A phenylalanine on a loop of the target, an AMMECR1 domain-containing protein from an Atribacteria bacterium, marks this site, which also takes in nearby strands and helix residues. The binder is a nanobody, and numbering runs sequentially along each chain, without an antibody scheme. All structures and binding outcomes here are computed, not measured.

Target: MKAKEESAYVRLARETVENYIKHGKIITPPLGLPEEMTNQKAGAFVSIKKFGNLRGCIGTFMPTQENIAQEIIKNAISAAVDDPRFSPVTVSELGDLIIFSSLF

Starting nanobody: QVQLQESGGGLVQAGGSLRLSCAASGRTSSNIIMGWFRQAPGKEREFVAAIDLSDGTIKYVDSVKGRFTISRDNSKNTVYLEMNSLKPEDTAVYYCGAWEITRRGGRYYLIDDYWGQGTQVTVSS

Predicted structure:
């Protein structure tokens, strides 16, 4: 199995964190995502680790957004900057992060 | 630290039933989501069913609705998955997962997650 060679969920979470941290930009769902990501709802956790340790993890169990893509985008930003256990992710950290996403 | 022990997997014929159990030990809080994911050969792990033990909210993947039932032991940290009307497509390793969480304003902050070692379910036609 090609673990972490970027499911569409993980790729979206990574793009979201990078754009937000580097540019202050909240992306919209890019074109070309699998259809279920824009057609279905799910809860989602986005987990950020750095050197094997938790760096942030925010999630929802019941969907709160119009679709999976929007759920991941919202929770990825929250995991990066709005987890009160940790300071916000900085630009210099981006290359050290491993990002996961789990759907419910 | 939470440890998870699955049991109840096996071989059954299509249309048959199995009951999986997952016992959690070491937990000190009711703020936990517990549930089941499965992984078939050559596929990614997929969500099956979960229960938020703090409020009893339950979710299922669409493909198992009406056939699988998740439940909990009221006084213990044990979660069950009753699997009825099994199909060959249900064949997978089933993993128990637990997500220790805290809540703020409708959001879940993950404290940690834990996984069992998996139990094989094989449904023959």
């Amino acid at each position: 199995m090609k673990a972490k060679e970027e499911s569409a969920y993980v790729r979206l979470a990574r793009e979201t964190v990078e754009n937000y941290i580097k540019h202050g930009k909240i992306i919209t769902p890019p074109l070309g995502l699998p259809e279920e990501m824009t057609n279905q709802k799910a809860g989602a956790f986005v987990s950020i680790k750095k050197f094997g340790n938790l760096r942030g993890c925010i999630g929802t169990f019941m969907p709160t957004q119009e679709n999976i893509a929007q759920e991941i985008i919202k929770n990825a930003i929250s995991a990066a900057v709005d987890d009160p256990r940790f300071s916000p992710v900085t630009v210099s950290e981006l290359g050290d992060l491993i990002i996961f996403s789990s759907l419910f | 630290q939470v440890q998870l022990q699955e049991s109840g997997g096996g071989l059954v014929q299509a249309g048959g039933s199995l009951r999986l159990s997952c016992a959690a030990s070491g937990r000190t809080s009711s703020n936990i989501i517990m549930g089941w994911f499965r992984q078939a050969p050559g596929k990614e792990r997929e969500f099956v069913a979960a229960i938020d033990l703090s409020d009893g909210t339950i979710k299922y993947v669409d493909s198992v609705k009406g056939r699988f039932t998740i439940s909990r032991d009221n006084s213990k940290n044990t979660v069950y998955l009753e699997m009825n009307s099994l199909k060959p497509e249900d064949t997978a390793v089933y993993y128990c997962g637990a997500w220790e969480i805290t809540r703020r304003g409708g959001r879940y902050y993950l404290i940690d997650d834990y996984w069992g070692q998996g139990t094989q379910v094989t449904v023959s036609s």

Each step makes swaps in the binder and is compared with the parent sequence, the best design up to that point.

## Step 1: positions 59 and 108

Will lysine 59 to arginine and tyrosine 108 to phenylalanine let the binder engage the target more strongly? Yes, the prediction is stronger binding.

In CDR2, Arg59 still lies against the target's Phe61, Met62 and Phe104, keeping lysine's hydrogen bond to the Phe104 backbone but not to that of Phe61. In CDR3, Phe108 retains tyrosine's contacts with the target's Phe45 and Gly59 to Phe61, and adds Phe104. Closer aromatic packing may help, though neither swap is isolated. Both enter the parent sequence.

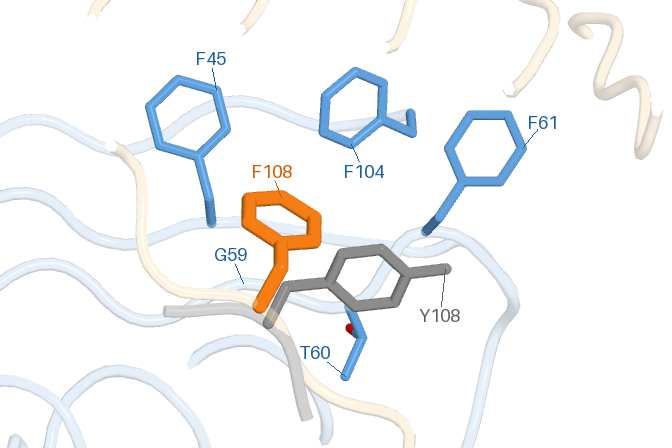
Tyrosine 108 to phenylalanine near the target's Phe45, Phe61 and Phe104, with the old side chain gray, the new orange and target residues blue. Each close-up shows one of several predicted models, with close polar atoms joined by dashes; only those that persist from model to model count as bonds in the text.

## Step 2: positions 33 and 108

How do isoleucine 33 to leucine and phenylalanine 108 to threonine affect recognition of the target? Predicted recognition suffers.

Leu33, in CDR1, keeps the target's Phe61 and adds Phe104. Thr108 preserves the backbone hydrogen bond to the target's Gly59, but otherwise meets only Phe45. It is probably too small to replace a ring among these phenylalanines.

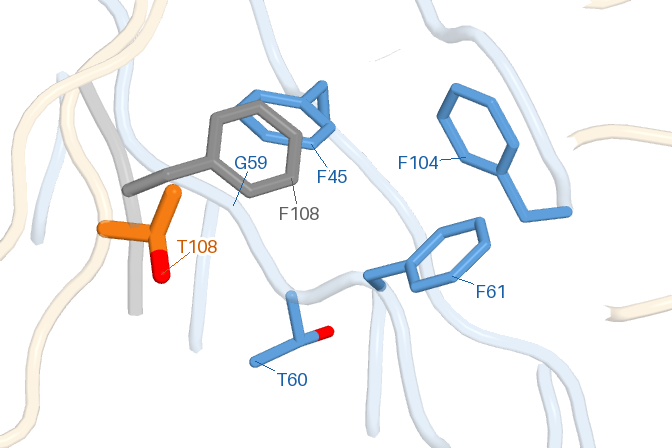
Phenylalanine 108 to threonine, with the target's Phe45, Gly59 and Phe61.

## Step 3: positions 33 and 59

Up, down, or flat: predicted binding after isoleucine 33 to leucine and arginine 59 to lysine? Down.

Leu33 again adds the target's Phe104, while Lys59 regains the hydrogen bond to the target's Phe61 backbone and loses Met62. This trade does not clearly explain the decline.

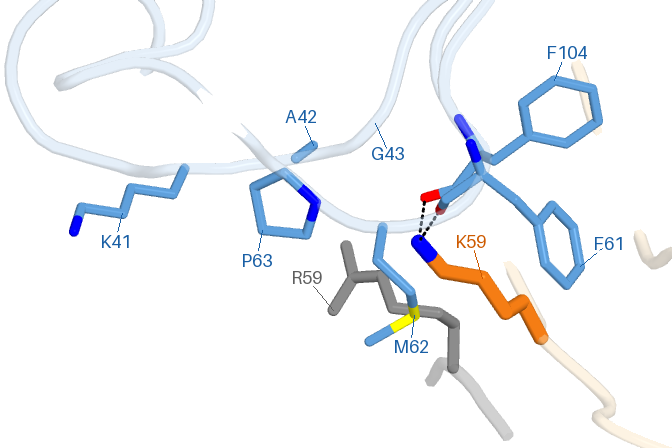
Arginine 59 to lysine, with the target's Phe61, Met62 and Phe104.

## Step 4: positions 59 and 113

How would you characterise arginine 59 to lysine with aspartate 113 to glutamate? Unfavourable: modelled binding suffers.

Lys59 holds the target's Met62 and Phe104 but leaves Phe61. In CDR3, Glu113 only grazes the target's Phe45, where aspartate had no lasting contact. Lysine may cover this patch less fully than arginine's broad, flat tip.

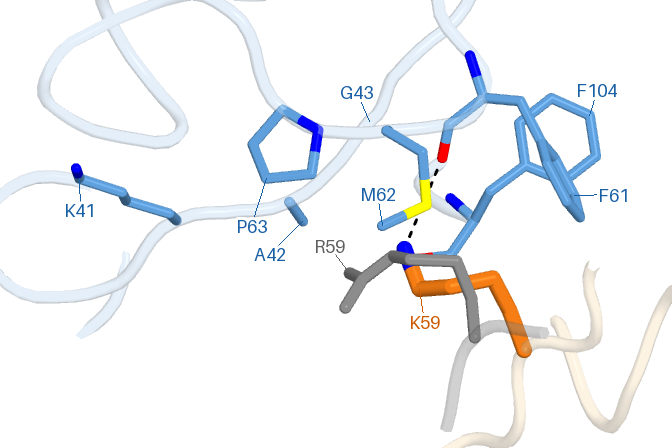
Arginine 59 to lysine beside the target's Phe61, Met62 and Phe104.

## Step 5: positions 59 and 107

True or false: arginine 59 to lysine and arginine 107 to isoleucine would cost the binder some binding? True, the model predicts a loss.

Arg107, in CDR3, forms a salt bridge with the target's Asp82, hydrogen bonds to Ser78 and rests on Ile58 and Thr60. Nonpolar isoleucine keeps only Thr60. Lys59 bonds to the backbone of the target's Phe61 and Phe104 but no longer packs against Phe104, so either swap could contribute.

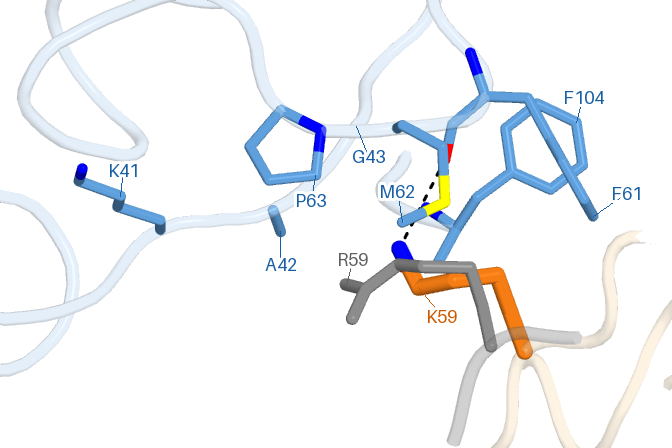
Arginine 59 to lysine, facing the target's Phe61, Met62 and Phe104.

## Step 6: positions 109 and 110

Will tyrosine 109 to phenylalanine and leucine 110 to asparagine, both in CDR3, strengthen engagement? No, it is predicted to weaken.

Phe109 stays on the target's Ile58 and trades Pro84 for Arg85. Asn110 still meets the target's Cys57, but the backbone hydrogen bond to Arg85 disappears. That loss, or a polar amide replacing leucine beside cysteine, could account for the decline.

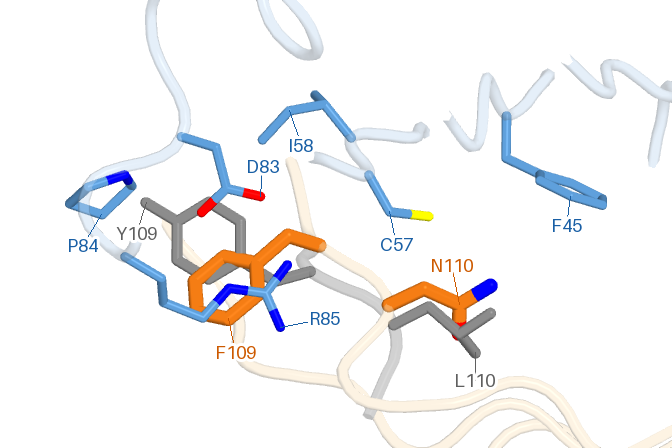
Tyrosine 109 to phenylalanine and leucine 110 to asparagine, with the target's Cys57, Ile58 and Arg85.

## Step 7: positions 33 and 59

What do isoleucine 33 to valine and arginine 59 to isoleucine do to recognition? It suffers greatly in the prediction.

Val33 still touches the target's Phe61. Ile59 keeps Phe61 and Met62 but loses the target's Phe104, and its side chain cannot donate a hydrogen bond. The binder's Ala50, Asp52 and Thr57 also leave Phe61. Hydrophobic contact alone seems insufficient at position 59.

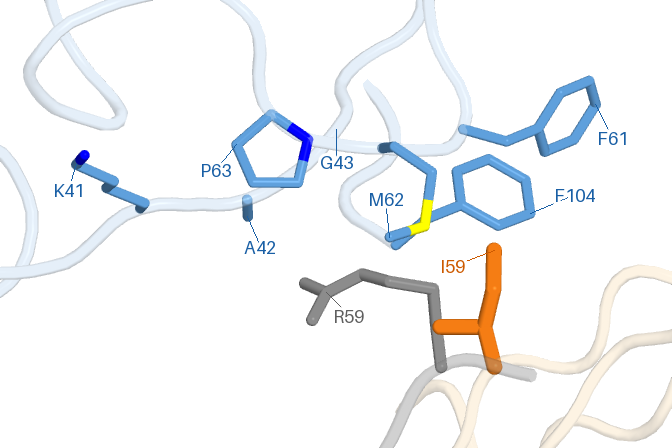
Arginine 59 to isoleucine, with the target's Phe61, Met62 and Phe104.

## Step 8: positions 59 and 108

Up, down, or flat after arginine 59 to lysine and phenylalanine 108 to tryptophan? Predicted binding is sharply down.

Trp108 retains only the target's Phe61, forfeiting even the backbone hydrogen bond to Gly59. The double ring is probably too bulky to sit there. Lys59 bonds to the target's backbone but packs only against Phe61, and a new salt bridge from the binder's Asp113 to the target's Lys49 does not compensate.

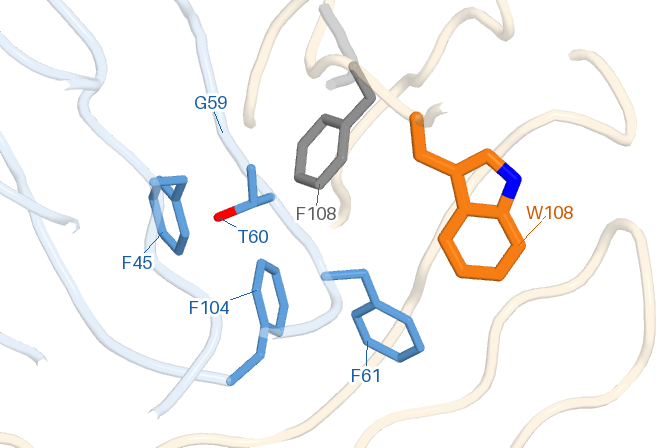
Phenylalanine 108 to tryptophan, with the target's Phe45, Gly59 and Phe61.

## Step 9: positions 59 and 110

What is the effect of arginine 59 to alanine and leucine 110 to alanine? Very unfavourable for computed binding.

Ala59 reaches only the target's Phe61, losing Met62, Phe104 and the hydrogen bond. Ala110 keeps leucine's contacts and adds a backbone bond to the target's Cys57, so the truncation at 59 is the likelier cause.

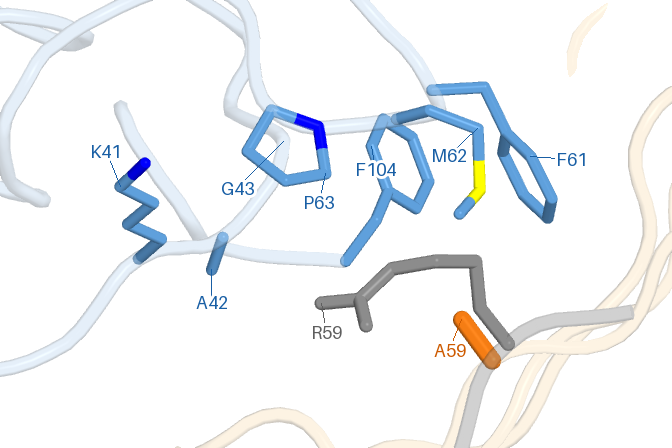
Arginine 59 to alanine, with the target's Phe61, Met62 and Phe104.

## Step 10: positions 59 and 110

True or false: arginine 59 to aspartate and leucine 110 to valine would cost binding? True, and the predicted loss is large.

Val110 behaves much like alanine. Asp59 merely brushes the target's Phe61 and Phe104, and the binder's Phe108 leaves the target's Phe45. A short, negative side chain seems ill suited to a hydrophobic patch whose backbone takes hydrogen bonds from donors.

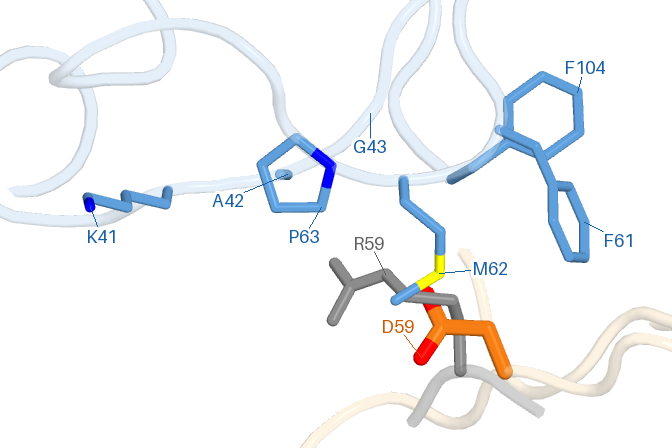
Arginine 59 to aspartate, with the target's Phe61, Met62 and Phe104.

## Step 11: positions 59 and 110

Will arginine 59 to tyrosine and leucine 110 to phenylalanine give a firmer hold? No, a much weaker one is predicted.

Phe110 spreads beyond the target's Cys57 to Phe45, Ile58, Gly59 and Phe104. Tyr59, however, loses the target's Phe104 and its hydrogen bond, and the binder's Ala50, Asp52 and Thr57 leave Phe61. Extra contact in CDR3 apparently cannot offset this.

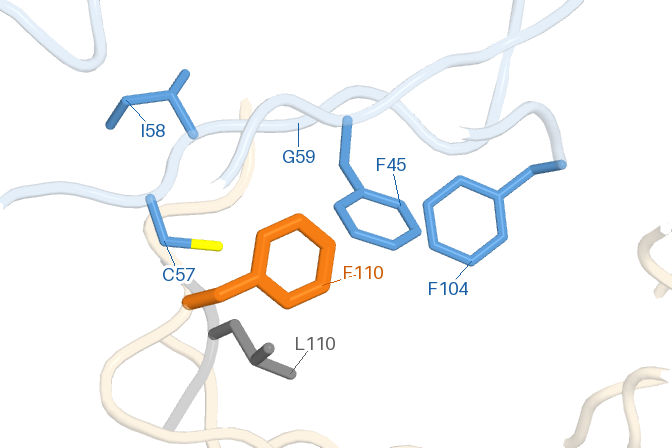
Leucine 110 to phenylalanine, with the target's Phe45, Cys57 and Phe104.

## Step 12: positions 99 and 110

How does recognition respond to tryptophan 99 to tyrosine and leucine 110 to tyrosine? In the model it looks essentially the same.

Tyr99, in CDR3, keeps the target's Phe104 and adds Phe45. Tyr110 keeps the target's Cys57 and Arg85, adding Leu54 and a backbone bond to Cys57. The rings seem tolerated, but the added contacts bring no clear gain, and the parent sequence stays.

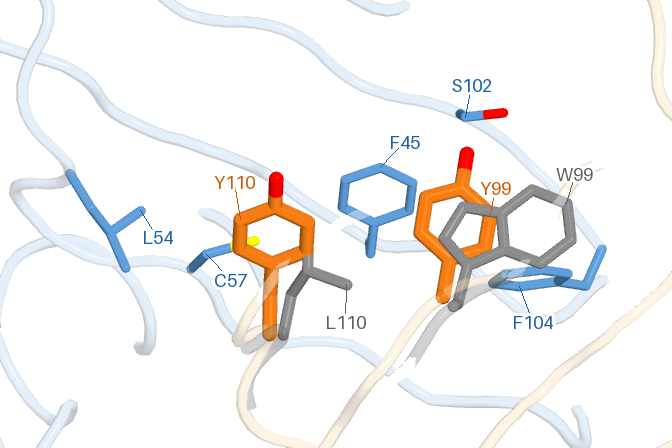
Leucine 110 to tyrosine and tryptophan 99 to tyrosine, with the target's Leu54, Cys57 and Phe104.

## Step 13: positions 59 and 106

Up, down, or flat after arginine 59 to tyrosine and glycine 106 to leucine? Far down, by prediction.

The complex cannot be modelled reliably, so there are no new contacts to interpret. Gly106, in CDR3, only skims the target's Thr60 in the parent sequence. Leucine might restrict that loop, but Tyr59 also accompanies the large loss in step 11.

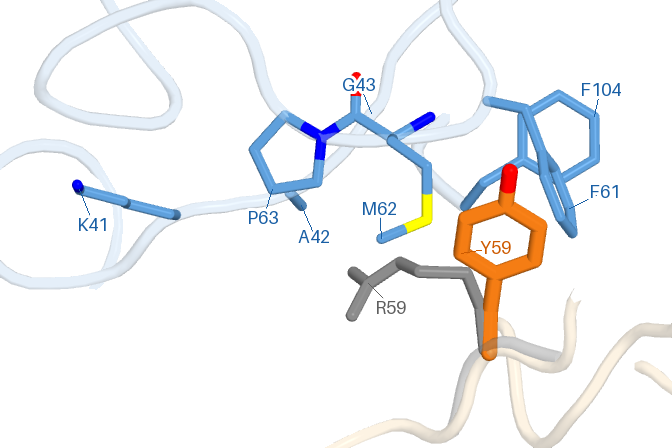
Arginine 59 to tyrosine, overlaid on the parent sequence's pose, with the target's Phe61, Met62 and Phe104.

## Step 14: positions 33 and 107

How would you characterise isoleucine 33 to methionine with arginine 107 to serine? Unfavourable: expected binding falls.

Met33 adds the target's Phe104 to Phe61. Ser107 loses the bonds to the target's Ser78 and Asp82 and scarcely reaches Ile58 or Thr60. Together with step 5, this suggests that position 107 needs both length and a polar tip.

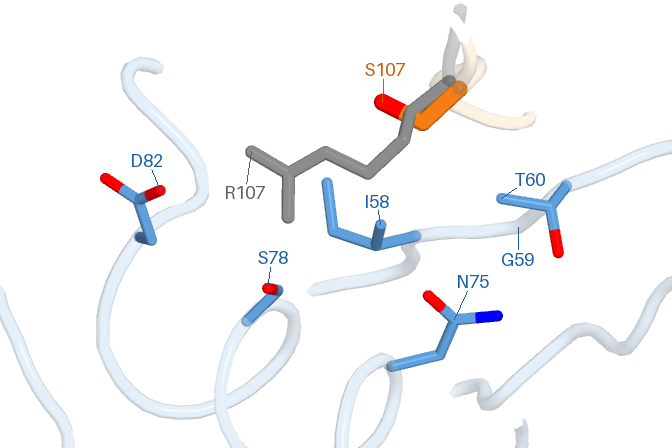
Arginine 107 to serine, with the target's Ile58, Ser78 and Asp82.

## Step 15: positions 109 and 110

True or false: tyrosine 109 to isoleucine and leucine 110 to glycine would cost binding? True, predicted binding drops.

Ile109 keeps the target's Pro84 but exchanges Ile58 for Arg85. Gly110 makes backbone bonds to the target's Cys57 and Arg85, yet has no side chain to lay against Cys57. Thinner coverage of this strand is a plausible cause.

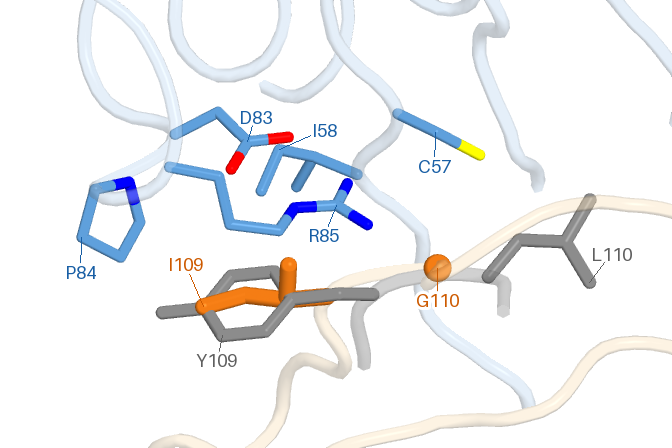
Tyrosine 109 to isoleucine and leucine 110 to glycine, with the target's Cys57, Ile58 and Pro84.

## Step 16: positions 33 and 59

Will isoleucine 33 to tryptophan and arginine 59 to tryptophan strengthen engagement? Yes, the modelled binding is stronger.

Trp33 covers the target's Met62 as well as Phe61. Trp59 gives up packing against Phe61 but meets the target's Met62, Pro63 and Phe104, and hydrogen bonds to the backbone of Phe61 and Phe104. The binder's Trp99 and Ile101 replace its Ala50, Asp52 and Thr57 around Phe61.

Tryptophan offers a broad surface and an NH donor, which may explain why it achieves what tyrosine does not. The credit cannot be divided, and both swaps enter the parent sequence.

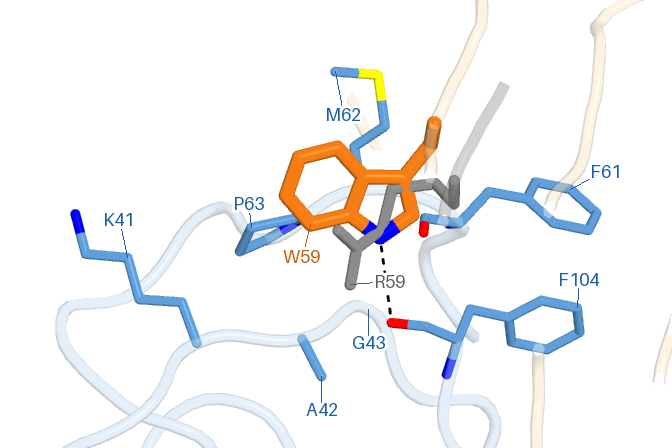
Arginine 59 to tryptophan, with the target's Phe61, Met62, Pro63 and Phe104.

## Step 17: positions 59 and 108

What happens to recognition with tryptophan 59 to lysine and phenylalanine 108 to threonine? Predicted recognition suffers badly.

Lys59 keeps the hydrogen bonds but loses the target's Pro63. Thr108 loses the target's Phe45, Phe61 and the backbone bond to Gly59, and the binder shifts position. Removing both rings probably leaves too little to seat it.

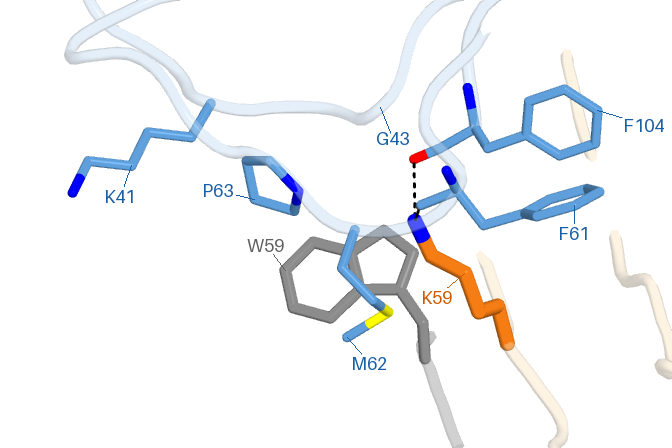
Tryptophan 59 to lysine, with the target's Phe61, Pro63 and Phe104.

## Step 18: positions 108 and 109

Up, down, or flat after phenylalanine 108 to tyrosine and tyrosine 109 to glutamine? Predicted binding is up.

Tyr108 keeps the same contacts with the target's Phe45, Gly59 and Phe61. Gln109 retains the target's Ile58 and Pro84, leaves Arg85, and gains a hydrogen bond to Asp83. Its amide suits that acidic neighbour and may supply the gain, though it is not tested alone. Both swaps are kept.

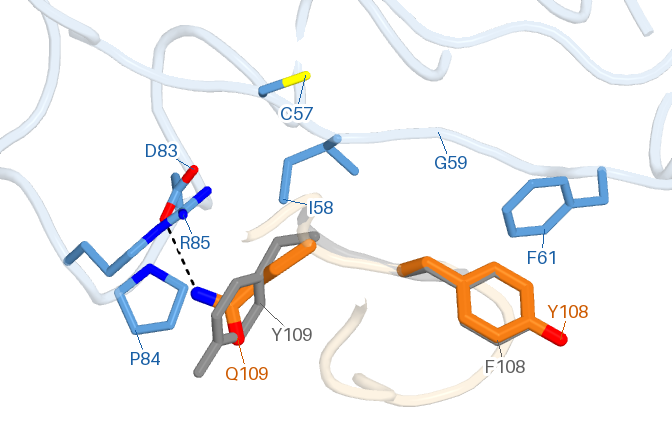
Phenylalanine 108 to tyrosine and tyrosine 109 to glutamine, with the target's Ile58, Phe61 and Asp83.

## What this target wants

Step 18 gives the best design, predicted with a confident interface and far better binding than the start. It carries Trp33, Trp59 and Gln109, with position 108 back at tyrosine.

Final nanobody: QVQLQESGGGLVQAGGSLRLSCAASGRTSSNIWMGWFRQAPGKEREFVAAIDLSDGTIWYVDSVKGRFTISRDNSKNTVYLEMNSLKPEDTAVYYCGAWEITRRGGRYQLIDDYWGQGTQVTVSS

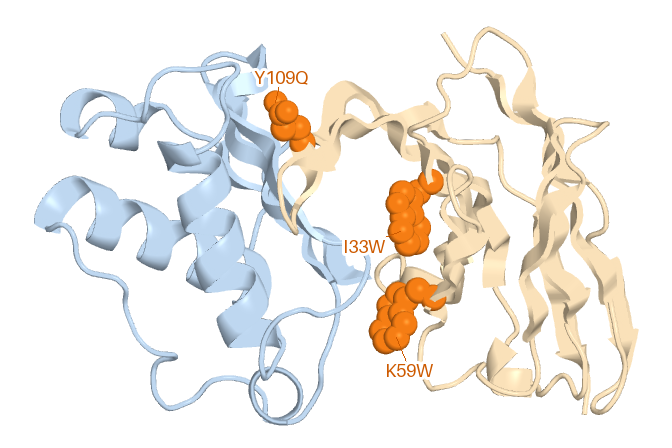
The whole final complex, with the target pale blue, the binder pale orange and side chains that differ from the start as orange spheres.

The predictions favor aromatic cover for the target's Phe61, Met62 and Phe104, supplied by the binder's Trp33, Trp59 and Trp99 with framework Phe37 and Phe47. Binder position 59 appears to need a large side chain that hydrogen bonds to the target's backbone: tryptophan in the best design, otherwise arginine, with lysine apparently behind. Designs with alanine, aspartate, isoleucine or tyrosine there fare much worse.

In CDR3, they favor phenylalanine or tyrosine at 108, preserving the backbone bond to the target's Gly59, and disfavor threonine and tryptophan. They favor arginine over isoleucine or serine at 107, although its final hydrogen bonds go to the target's Thr64 and Asn75. At 109 they favor a side chain that stays on the target's Ile58 and Pro84, ideally reaching Asp83 as glutamine does. At 110, leucine or perhaps tyrosine suits the target's Cys57 while keeping the backbone bond to Arg85, and asparagine and glycine look best avoided. Because every swap comes paired with another, these preferences remain inferences.